Designing a minibinder against a phage gp6-like head-tail connector protein

A binder for this site on the phage gp6-like head-tail connector protein of Pseudorhodobacter turbinis had to recognise a chemically mixed surface. Helices, strands and loops presented nonpolar side chains close to acidic and basic ones. The problem was to cover the oily groups without depriving their polar neighbours of partners, since a charge stripped of water is costly unless something replaces that water.

Target sequence: MDMTQTTNLIQSAFSTPVSVSDLKMQLQLFGDSSYDLELATLLLTATDYVSKHIGKQISSSKFELNIPSFNINTFDTKNVDIISVKYYDEDNTLQTLDKAQYLVDSTSVHARILFSMPPIISKDFQNPICIQYYSEMKVVPQVIRHAILMVAAELFEVRTESTDAKARKAAITVDRLLASERRVEL

Starting minibinder, 91 residues: GLKMTGKELKKYIKETAKRQGKANAILLLAYLYKAIYGDDEPVEEAKKKEDEIEKMSDEEFQKYLKESFRKLFPEYATDDDDEFFNFPIGN

Predicted starting complex, target first:
Amino acid sequence: MDMTQTTNLIQSAFSTPVSVSDLKMQLQLFGDSSYDLELATLLLTATDYVSKHIGKQISSSKFELNIPSFNINTFDTKNVDIISVKYYDEDNTLQTLDKAQYLVDSTSVHARILFSMPPIISKDFQNPICIQYYSEMKVVPQVIRHAILMVAAELFEVRTESTDAKARKAAITVDRLLASERRVEL
Amino acid sequence: GLKMTGKELKKYIKETAKRQGKANAILLLAYLYKAIYGDDEPVEEAKKKEDEIEKMSDEEFQKYLKESFRKLFPEYATDDDDEFFNFPIGN
């Protein structure tokens, strides 16, 4: 059963799939660099908000997959950049698998890690194998990009106008726009 | 105004180091640079060095953070940067 493996978010990243240039185009601030730092921070905030709203990590984030066997080799996402593969050996000593001993196959909707010579692992741990990796939406749907820009623009305008109506309006629009991108929970 | 000052940026990076760790502070700096200038080389370098950065002593990190900040955002460098970046992380 899949209940023996775990995937944990270790670190939320600060990245955004949109640029300050994109946001300035939305705000009609062409050629004006005086707000660049503020706009960059608003984009980070907006990206985090949208990620939480849809239940998916948009930004490059660090994850940890803990598995019982090298036979379990499939990730729950397509985009995987392996940081390390660690395991407890027969002596319960933590070892790092050489990068030459594995590669990632991203040809299907779920990435797979392929091991050339899997080592012998501990019998004393439920999940003796720990794979750390980065994952992001490599191709970010335009609706998600638009939502990020809309949230960032509203945050910028709200700070200048301080209106509750604009903040509420942005939240309603984002919710309707992102309905199709939301992770399904059963 | 609404403009974030260089002092506010330095404070944000400092608080990120204290709350989220040394590597995260460098990544935040690099991602802000990427968002503004479109250059992802600092982000890729920081990801490669993540373990090295996290293992730095506070003194090593303070120097590395100051050098990274002044390299990426020289327009916000000030004479008091040595004092500002001399703060304990507490690991």

All structures and binding outcomes described here were computed predictions, and none was measured in an experiment. Each candidate was made from the baseline, meaning the best design up to that point, and was compared with it. Substitutions were always in the binder.

Candidate 1. Changing Leu2 to Lys gave a design predicted to bind more tightly. In the binder's N-terminal loop, the leucine had rested against the target's Arg159 and Thr160, whereas the lysine only grazed Tyr35, Glu38, Phe156 and Arg159. Elsewhere, binder Lys47 lost its hydrogen bond to target Ser60. These contacts did not readily explain the gain, although a positive charge near Glu38 may have helped. This candidate became the baseline.

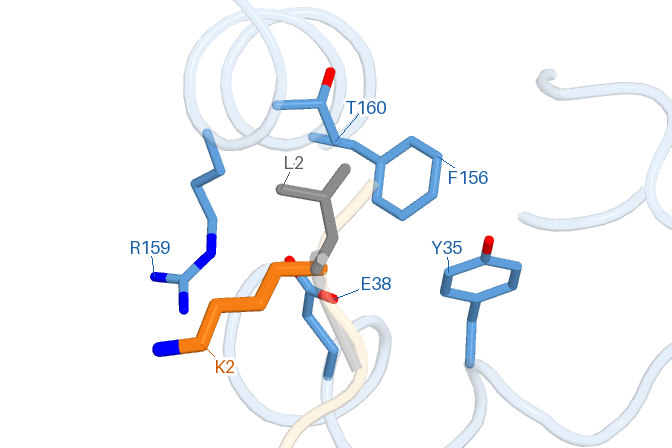
Leu2 to Lys beside target Tyr35, Glu38, Phe156, Arg159 and Thr160, with the old side chain in gray, the new one in orange and target residues in blue. Each close-up shows one of several predicted models, with close polar atoms joined by dashes; the text goes by what most predictions agree on, which may be fewer bonds.

Candidate 2. Lys2 to Thr, Met4 to Ser, Tyr31 to Phe and Ala35 to Phe were combined, and the design came out far behind in the prediction. It could not be placed reliably on the target, so its new contacts were unknown. In the baseline, Met4 had lain against target Leu37, Glu38 and Thr41. In helix 2, Tyr31 had met target Phe14 and Ser15, and Ala35 had made a backbone-to-backbone hydrogen bond with Val20. Lost methionine packing or crowding at position 35 could have contributed, but no single cause could be identified. All four were discarded.

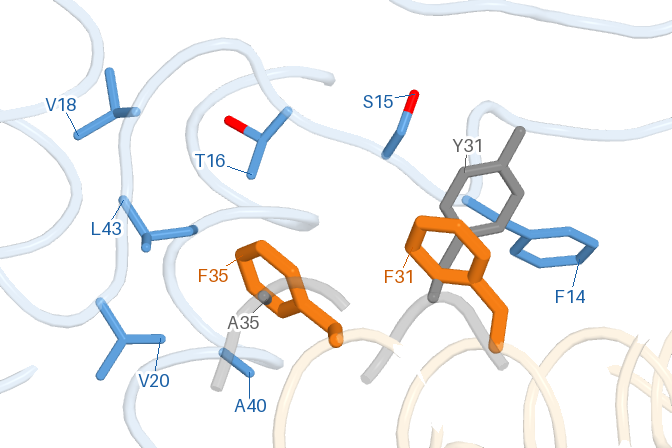
Ala35 to Phe and Tyr31 to Phe, with target residues including Phe14, Ser15, Val20 and Ala40.

Candidate 3. With Glu50 to Asp, in helix 3, the design was expected to be a stronger binder. The aspartate kept the salt bridge to target Lys62 and the hydrogen bond to Tyr134, and it also packed against Ile83 and Tyr134. Binder Leu27 now reached Tyr134, Tyr31 hydrogen-bonded to Ser60, and Lys47 formed a salt bridge with Asp81, although Asn24 lost its hydrogen bond to Gln11. The same charge on a side chain one methylene shorter may have let the binder settle closer to the target's strands. Asp50 was carried forward.

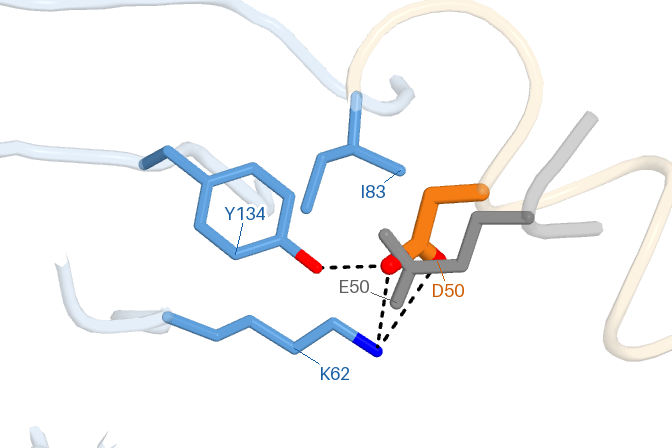
Glu50 to Asp with target Lys62, Ile83 and Tyr134.

Candidate 4. Tyr31 to Leu was predicted to bind more weakly. From helix 2, the leucine still touched target Phe14 and Ser15, but it lacked the tyrosine's packing and hydrogen bond with Ser60. New hydrogen bonds from binder Gln20 to Gln11, and from Asn24 to Gln11 and Lys62, did not compensate. A ring tipped with a hydroxyl seemed better suited to a spot that was part nonpolar and part polar. Tyr31 was retained.

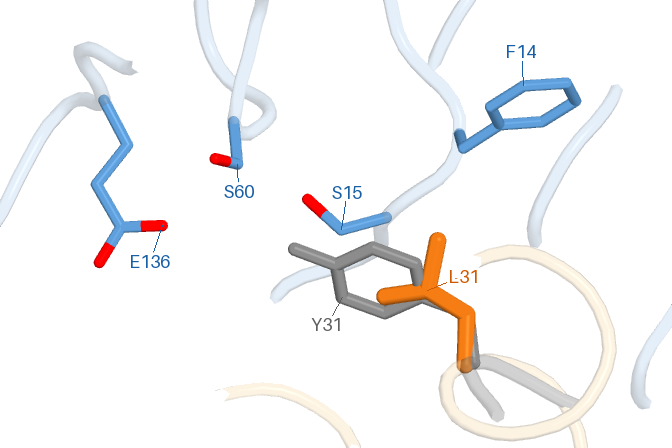
Tyr31 to Leu with target Phe14, Ser15, Ser60 and Glu136.

Candidate 5. Lys11 to Glu left predicted binding about the same. Neither side chain at this helix 1 position made a lasting contact with the target, which probably explained why even a reversal of charge mattered so little. The baseline stood.

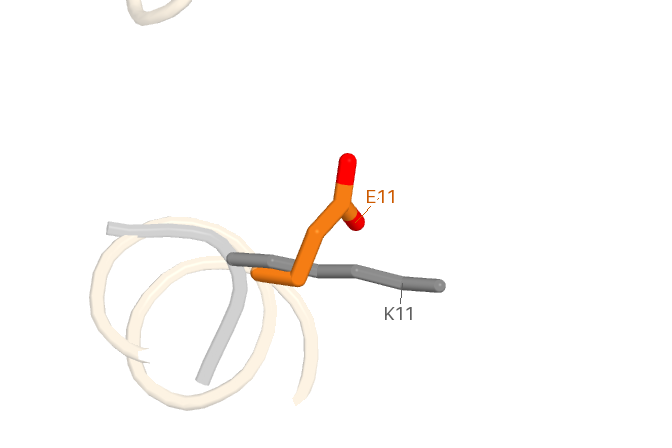
Lys11 to Glu, with no target residue near enough to be drawn.

Candidate 6. Lys2 to Arg, Leu32 to Ile, Lys48 to Glu and Thr78 to Ser together came out ahead in the prediction. Arg2 formed a salt bridge with target Glu38, which the lysine had only brushed, though it also lay near the like charge of Arg159. In helix 3, Glu48 made a hydrogen bond with target Lys99 through a backbone group, and the change removed a positive charge from that lysine's vicinity. In helix 2, Ile32 lightly touched Leu37, Ala40, Thr41 and Leu44, where the leucine had packed more firmly on the last three. Position 78 had no stable contact before or after, and binder Tyr31 gained a hydrogen bond to Glu136. Better charge matching was a plausible cause, but the credit could not be divided. All four entered the baseline.

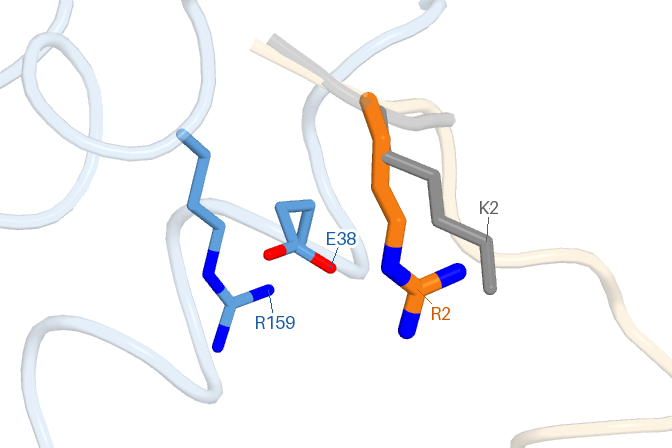
Lys2 to Arg with target Glu38 and Arg159.

Candidate 7. After Gly1 to Lys, the design came out about level in the prediction. The N-terminal glycine had skimmed target Tyr35 and Phe156, while the lysine lay against both and against Thr160. Binder Met4 gained a backbone hydrogen bond with Glu38, and Tyr31 lost its bond to Glu136. Extra contact at a chain end may have been worth little, because ordering a flexible terminus costs entropy. The substitution was not kept.

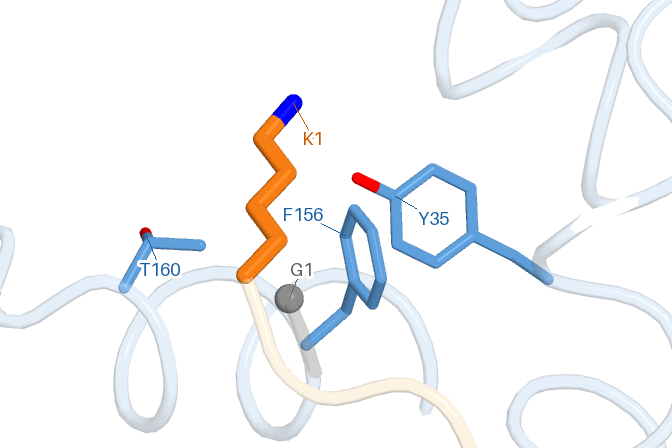
Gly1 to Lys with target Tyr35, Phe156 and Thr160.

Candidate 8. Leu9 to Phe, in helix 1, was predicted to bind about as tightly as the baseline. The ring packed on target Leu37 just as the leucine had, and binder Ile32 sat more firmly on Ala40. The position evidently had room for a larger hydrophobic group but drew no clear benefit from it. Leu9 stayed.

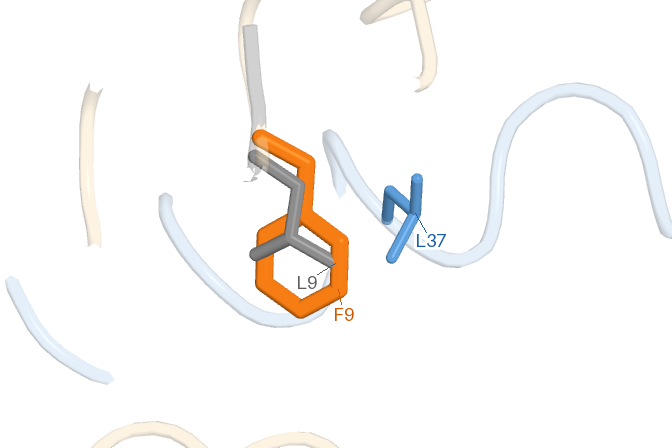
Leu9 to Phe with target Leu37.

Candidate 9. A design combining Gly1 to Ser, Thr16 to Asp, Lys47 to Tyr and Asp50 to Tyr was expected to be a much weaker binder. Ser1 lost the glycine's light contacts, and Asp16, in helix 1, lost the threonine's packing on target Phe14. The two tyrosines in helix 3 still packed on Tyr134, and they hydrogen-bonded to Ser60 and Lys62 respectively, but the salt bridges to Asp81 and Lys62 were gone. Binder Asp51 also lost its salt bridge to Lys86, and the hydrogen bonds from Tyr31 to Glu136 and from Glu48 to Lys99 disappeared. New contacts from Gln20 and Asn24 did not make up the deficit. Neutral rings were probably poor replacements for paired charges, though the four changes could not be separated. None was adopted.

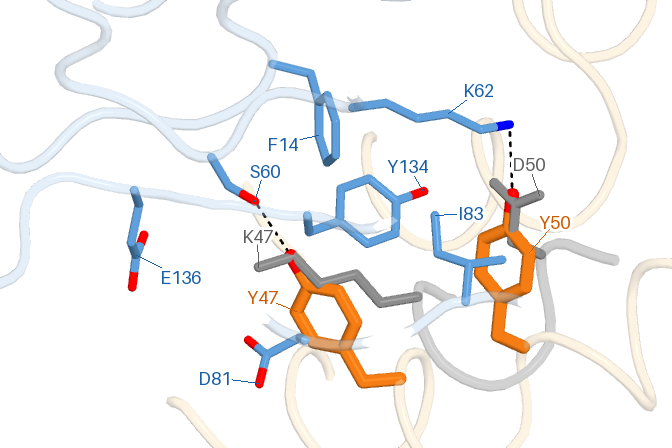
Asp50 to Tyr and Lys47 to Tyr, with target residues including Ser60, Lys62, Asp81, Ile83 and Tyr134.

Candidate 10. Arg2 to Glu, Gly6 to Ala, Asn24 to Gln and Ala35 to Val jointly fell behind in the prediction. Glu2 gave up the salt bridge and put a negative charge near target Glu38. Ala6, like the glycine, merely brushed Leu37. Gln24 kept contact with Gln11 but exchanged packing on Phe14 for a hydrogen bond to Tyr134. Val35 preserved the backbone bond to Val20 and added packing on Thr16, Ser19 and Ala40, while binder Tyr31 lost its packing on Ser60 and its bond to Glu136. The charge reversal was a plausible but unproven cause, and the baseline was unchanged.

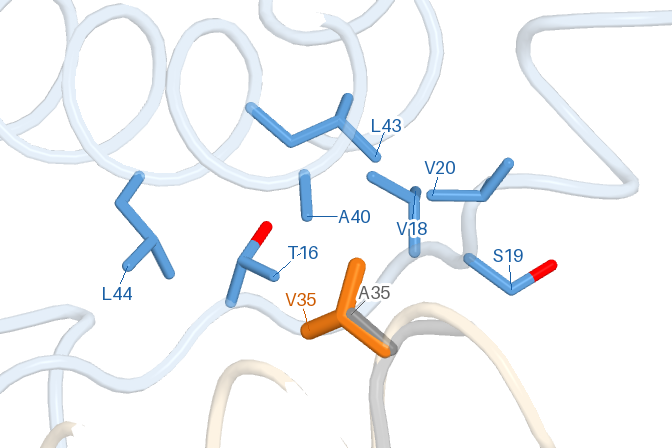
Ala35 to Val, with target residues including Thr16, Ser19, Val20 and Ala40.

Candidate 11. Gln20 to Glu made no appreciable difference to predicted binding. Both residues, in helix 1, packed on target Phe14 and made a backbone hydrogen bond with Gln11, interactions that apparently did not require the side-chain amide. The bond from binder Tyr31 to Glu136 again vanished without a clear penalty, suggesting that it contributed little. Gln20 remained.

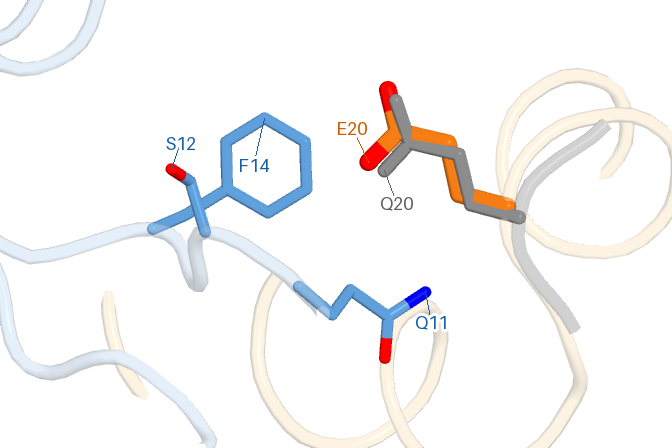
Gln20 to Glu with target Gln11, Ser12 and Phe14.

Candidate 12. Ile32 to Thr was predicted to bind far more weakly. The threonine still lightly touched target Leu37, Ala40 and Leu44, but no longer Thr41. The hydrogen bonds from binder Tyr31 to Glu136 and from Glu48 to Lys99 were lost, while Lys47 gained one to Ser60. The local change in contacts was small for so large an effect. Threonine is branched like isoleucine but smaller and polar, so it may have left a gap and buried an unpaired hydroxyl against a nonpolar patch. The baseline kept Ile32.

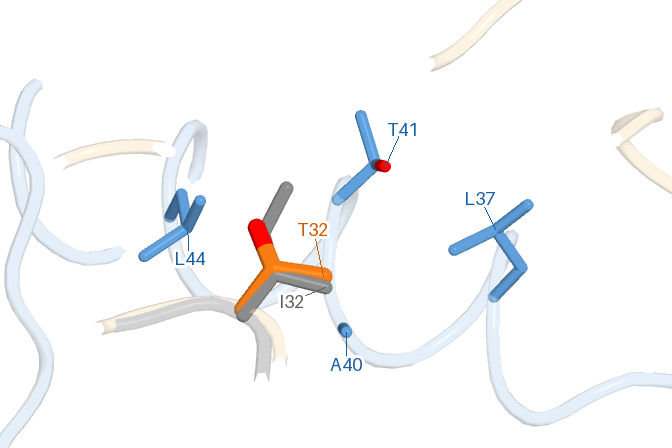
Ile32 to Thr with target Leu37, Ala40, Thr41 and Leu44.

Candidate 13. Arg2 to Leu, Ile32 to Leu, Glu48 to Lys and Asp50 to Glu restored four starting residues, and the result was expected to be a much weaker binder. Leu2 could not form the salt bridge to target Glu38, and Lys48 made no lasting contact with Lys99. Glu50 kept its bonds to Lys62 and Tyr134 but lost the aspartate's packing, and binder Leu27 and Tyr31 lost packing on Tyr134 and Ser60 respectively. Firmer packing by Leu32 and a regained hydrogen bond from Asn24 to Gln11 did not offset these losses. Only Ser78 distinguished this sequence from the start, which suggested that it had not driven the earlier gain by itself. The reversions were dropped.

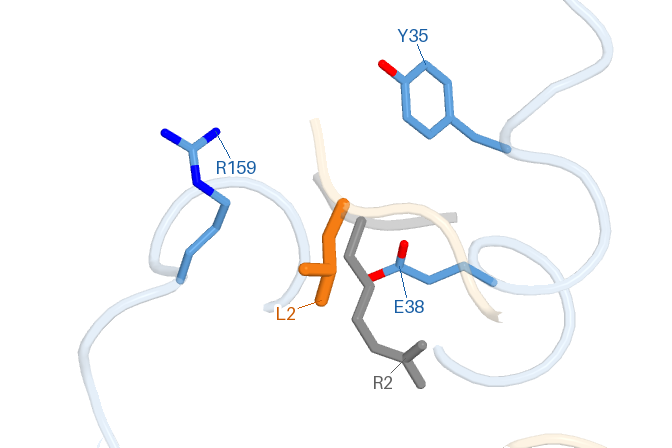
Arg2 to Leu with target Tyr35, Glu38 and Arg159.

Candidate 14. With Leu9 to Met, the design came out behind in the prediction. Methionine still packed on target Leu37, so the local contact did not explain the result. Farther away, binder Tyr31 lost its packing on Ser60 and its bond to Glu136, and Arg2 was no longer close to Arg159. Since both leucine and phenylalanine had served here, the more flexible methionine may have supported helix 1 less well. Leu9 was kept.

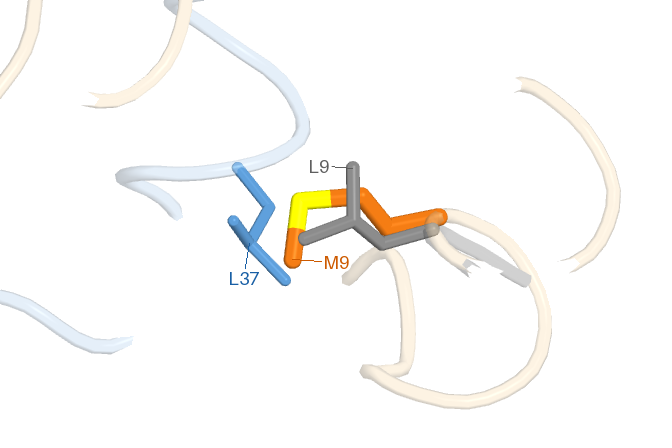
Leu9 to Met with target Leu37.

Candidate 15. Shortening Glu48 to Asp gave a design expected to bind about equally well. The aspartate only grazed target Lys99 and lacked the glutamate's backbone hydrogen bond. That bond therefore appeared dispensable, and any benefit at this position may have come from the negative charge common to both residues. The baseline retained Glu48.

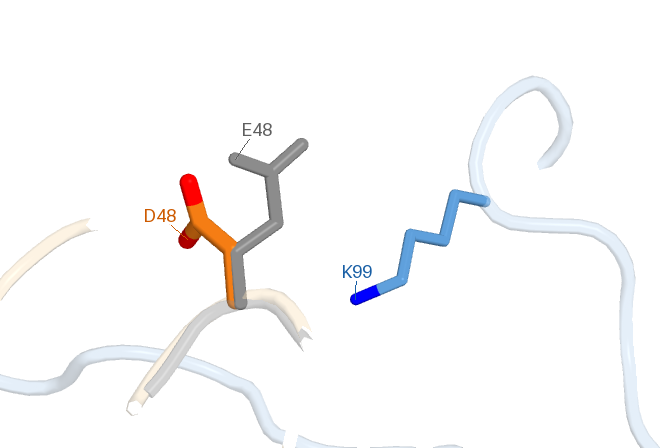
Glu48 to Asp with target Lys99.

Candidate 16. Lys47 to Ser came out far behind in the prediction. The lysine had reached from helix 3 to form a salt bridge with target Asp81 and lie against Tyr134, whereas the short, neutral serine held no contact. Binder Tyr31 also lost its packing on Ser60 and its bond to Glu136, and Glu48 lost its bond to Lys99. This single substitution suggested that the lysine's reach and charge helped to seat the surrounding interface. Lys47 was retained.

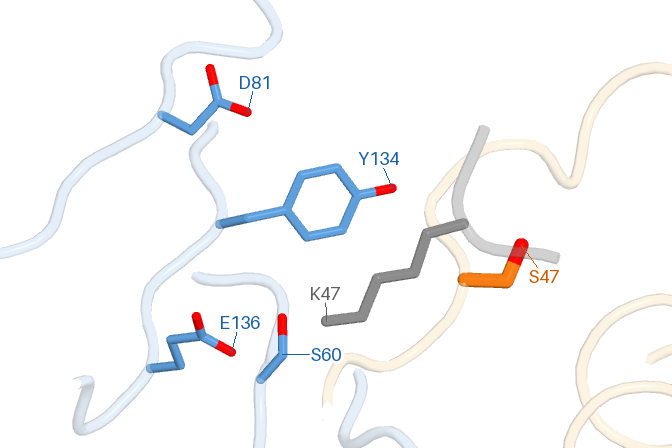
Lys47 to Ser with target Ser60, Asp81, Tyr134 and Glu136.

The best design overall was candidate 6, which differed from the start by Leu2 to Arg, Leu32 to Ile, Lys48 to Glu, Glu50 to Asp and Thr78 to Ser. It was predicted to bind far more tightly than the starting design, and its interface was modelled with confidence.

Final sequence: GRKMTGKELKKYIKETAKRQGKANAILLLAYIYKAIYGDDEPVEEAKEKDDEIEKMSDEEFQKYLKESFRKLFPEYASDDDDEFFNFPIGN

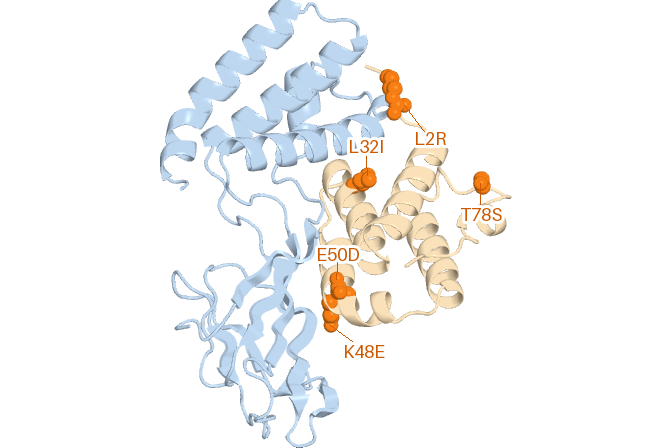
The whole final complex, with the target in pale blue, the binder in pale orange and the side chains that differ from the start as orange spheres.

For this target, the predictions favored matched charges on helix 3. Binder Lys47 supplied a long, positive side chain for target Asp81 and Tyr134, and the short acid Asp50 suited Lys62, Ile83 and Tyr134 better than glutamate did. Asp51 paired with Lys86, though it was never varied, and either acid served at position 48, near Lys99. At the N-terminus, the predictions favored a basic residue at position 2, near target Glu38.

They also favored nonpolar cover for the target's helical patch around Leu37, Ala40, Thr41 and Leu44, with isoleucine at binder position 32 and leucine or phenylalanine at position 9, accompanied by Met4, Tyr12, Ile36 and Tyr76. Binder Thr16, Gln20, Asn24, Leu28 and Tyr31 surrounded target Phe14, with tyrosine preferred at position 31 for its apparent ability to engage Ser60 as well, and Ala35 made a backbone bond to Val20.

The substitutions to avoid, on the computed evidence, were above all serine at position 47 and threonine at 32, followed by leucine at 31 and methionine at 9. Tyrosines at 47 and 50, an acid at 2 and larger residues at 35 were suspect, but appeared only in combinations. The single substitutions tried at positions 1, 11 and 20 offered no predicted gain.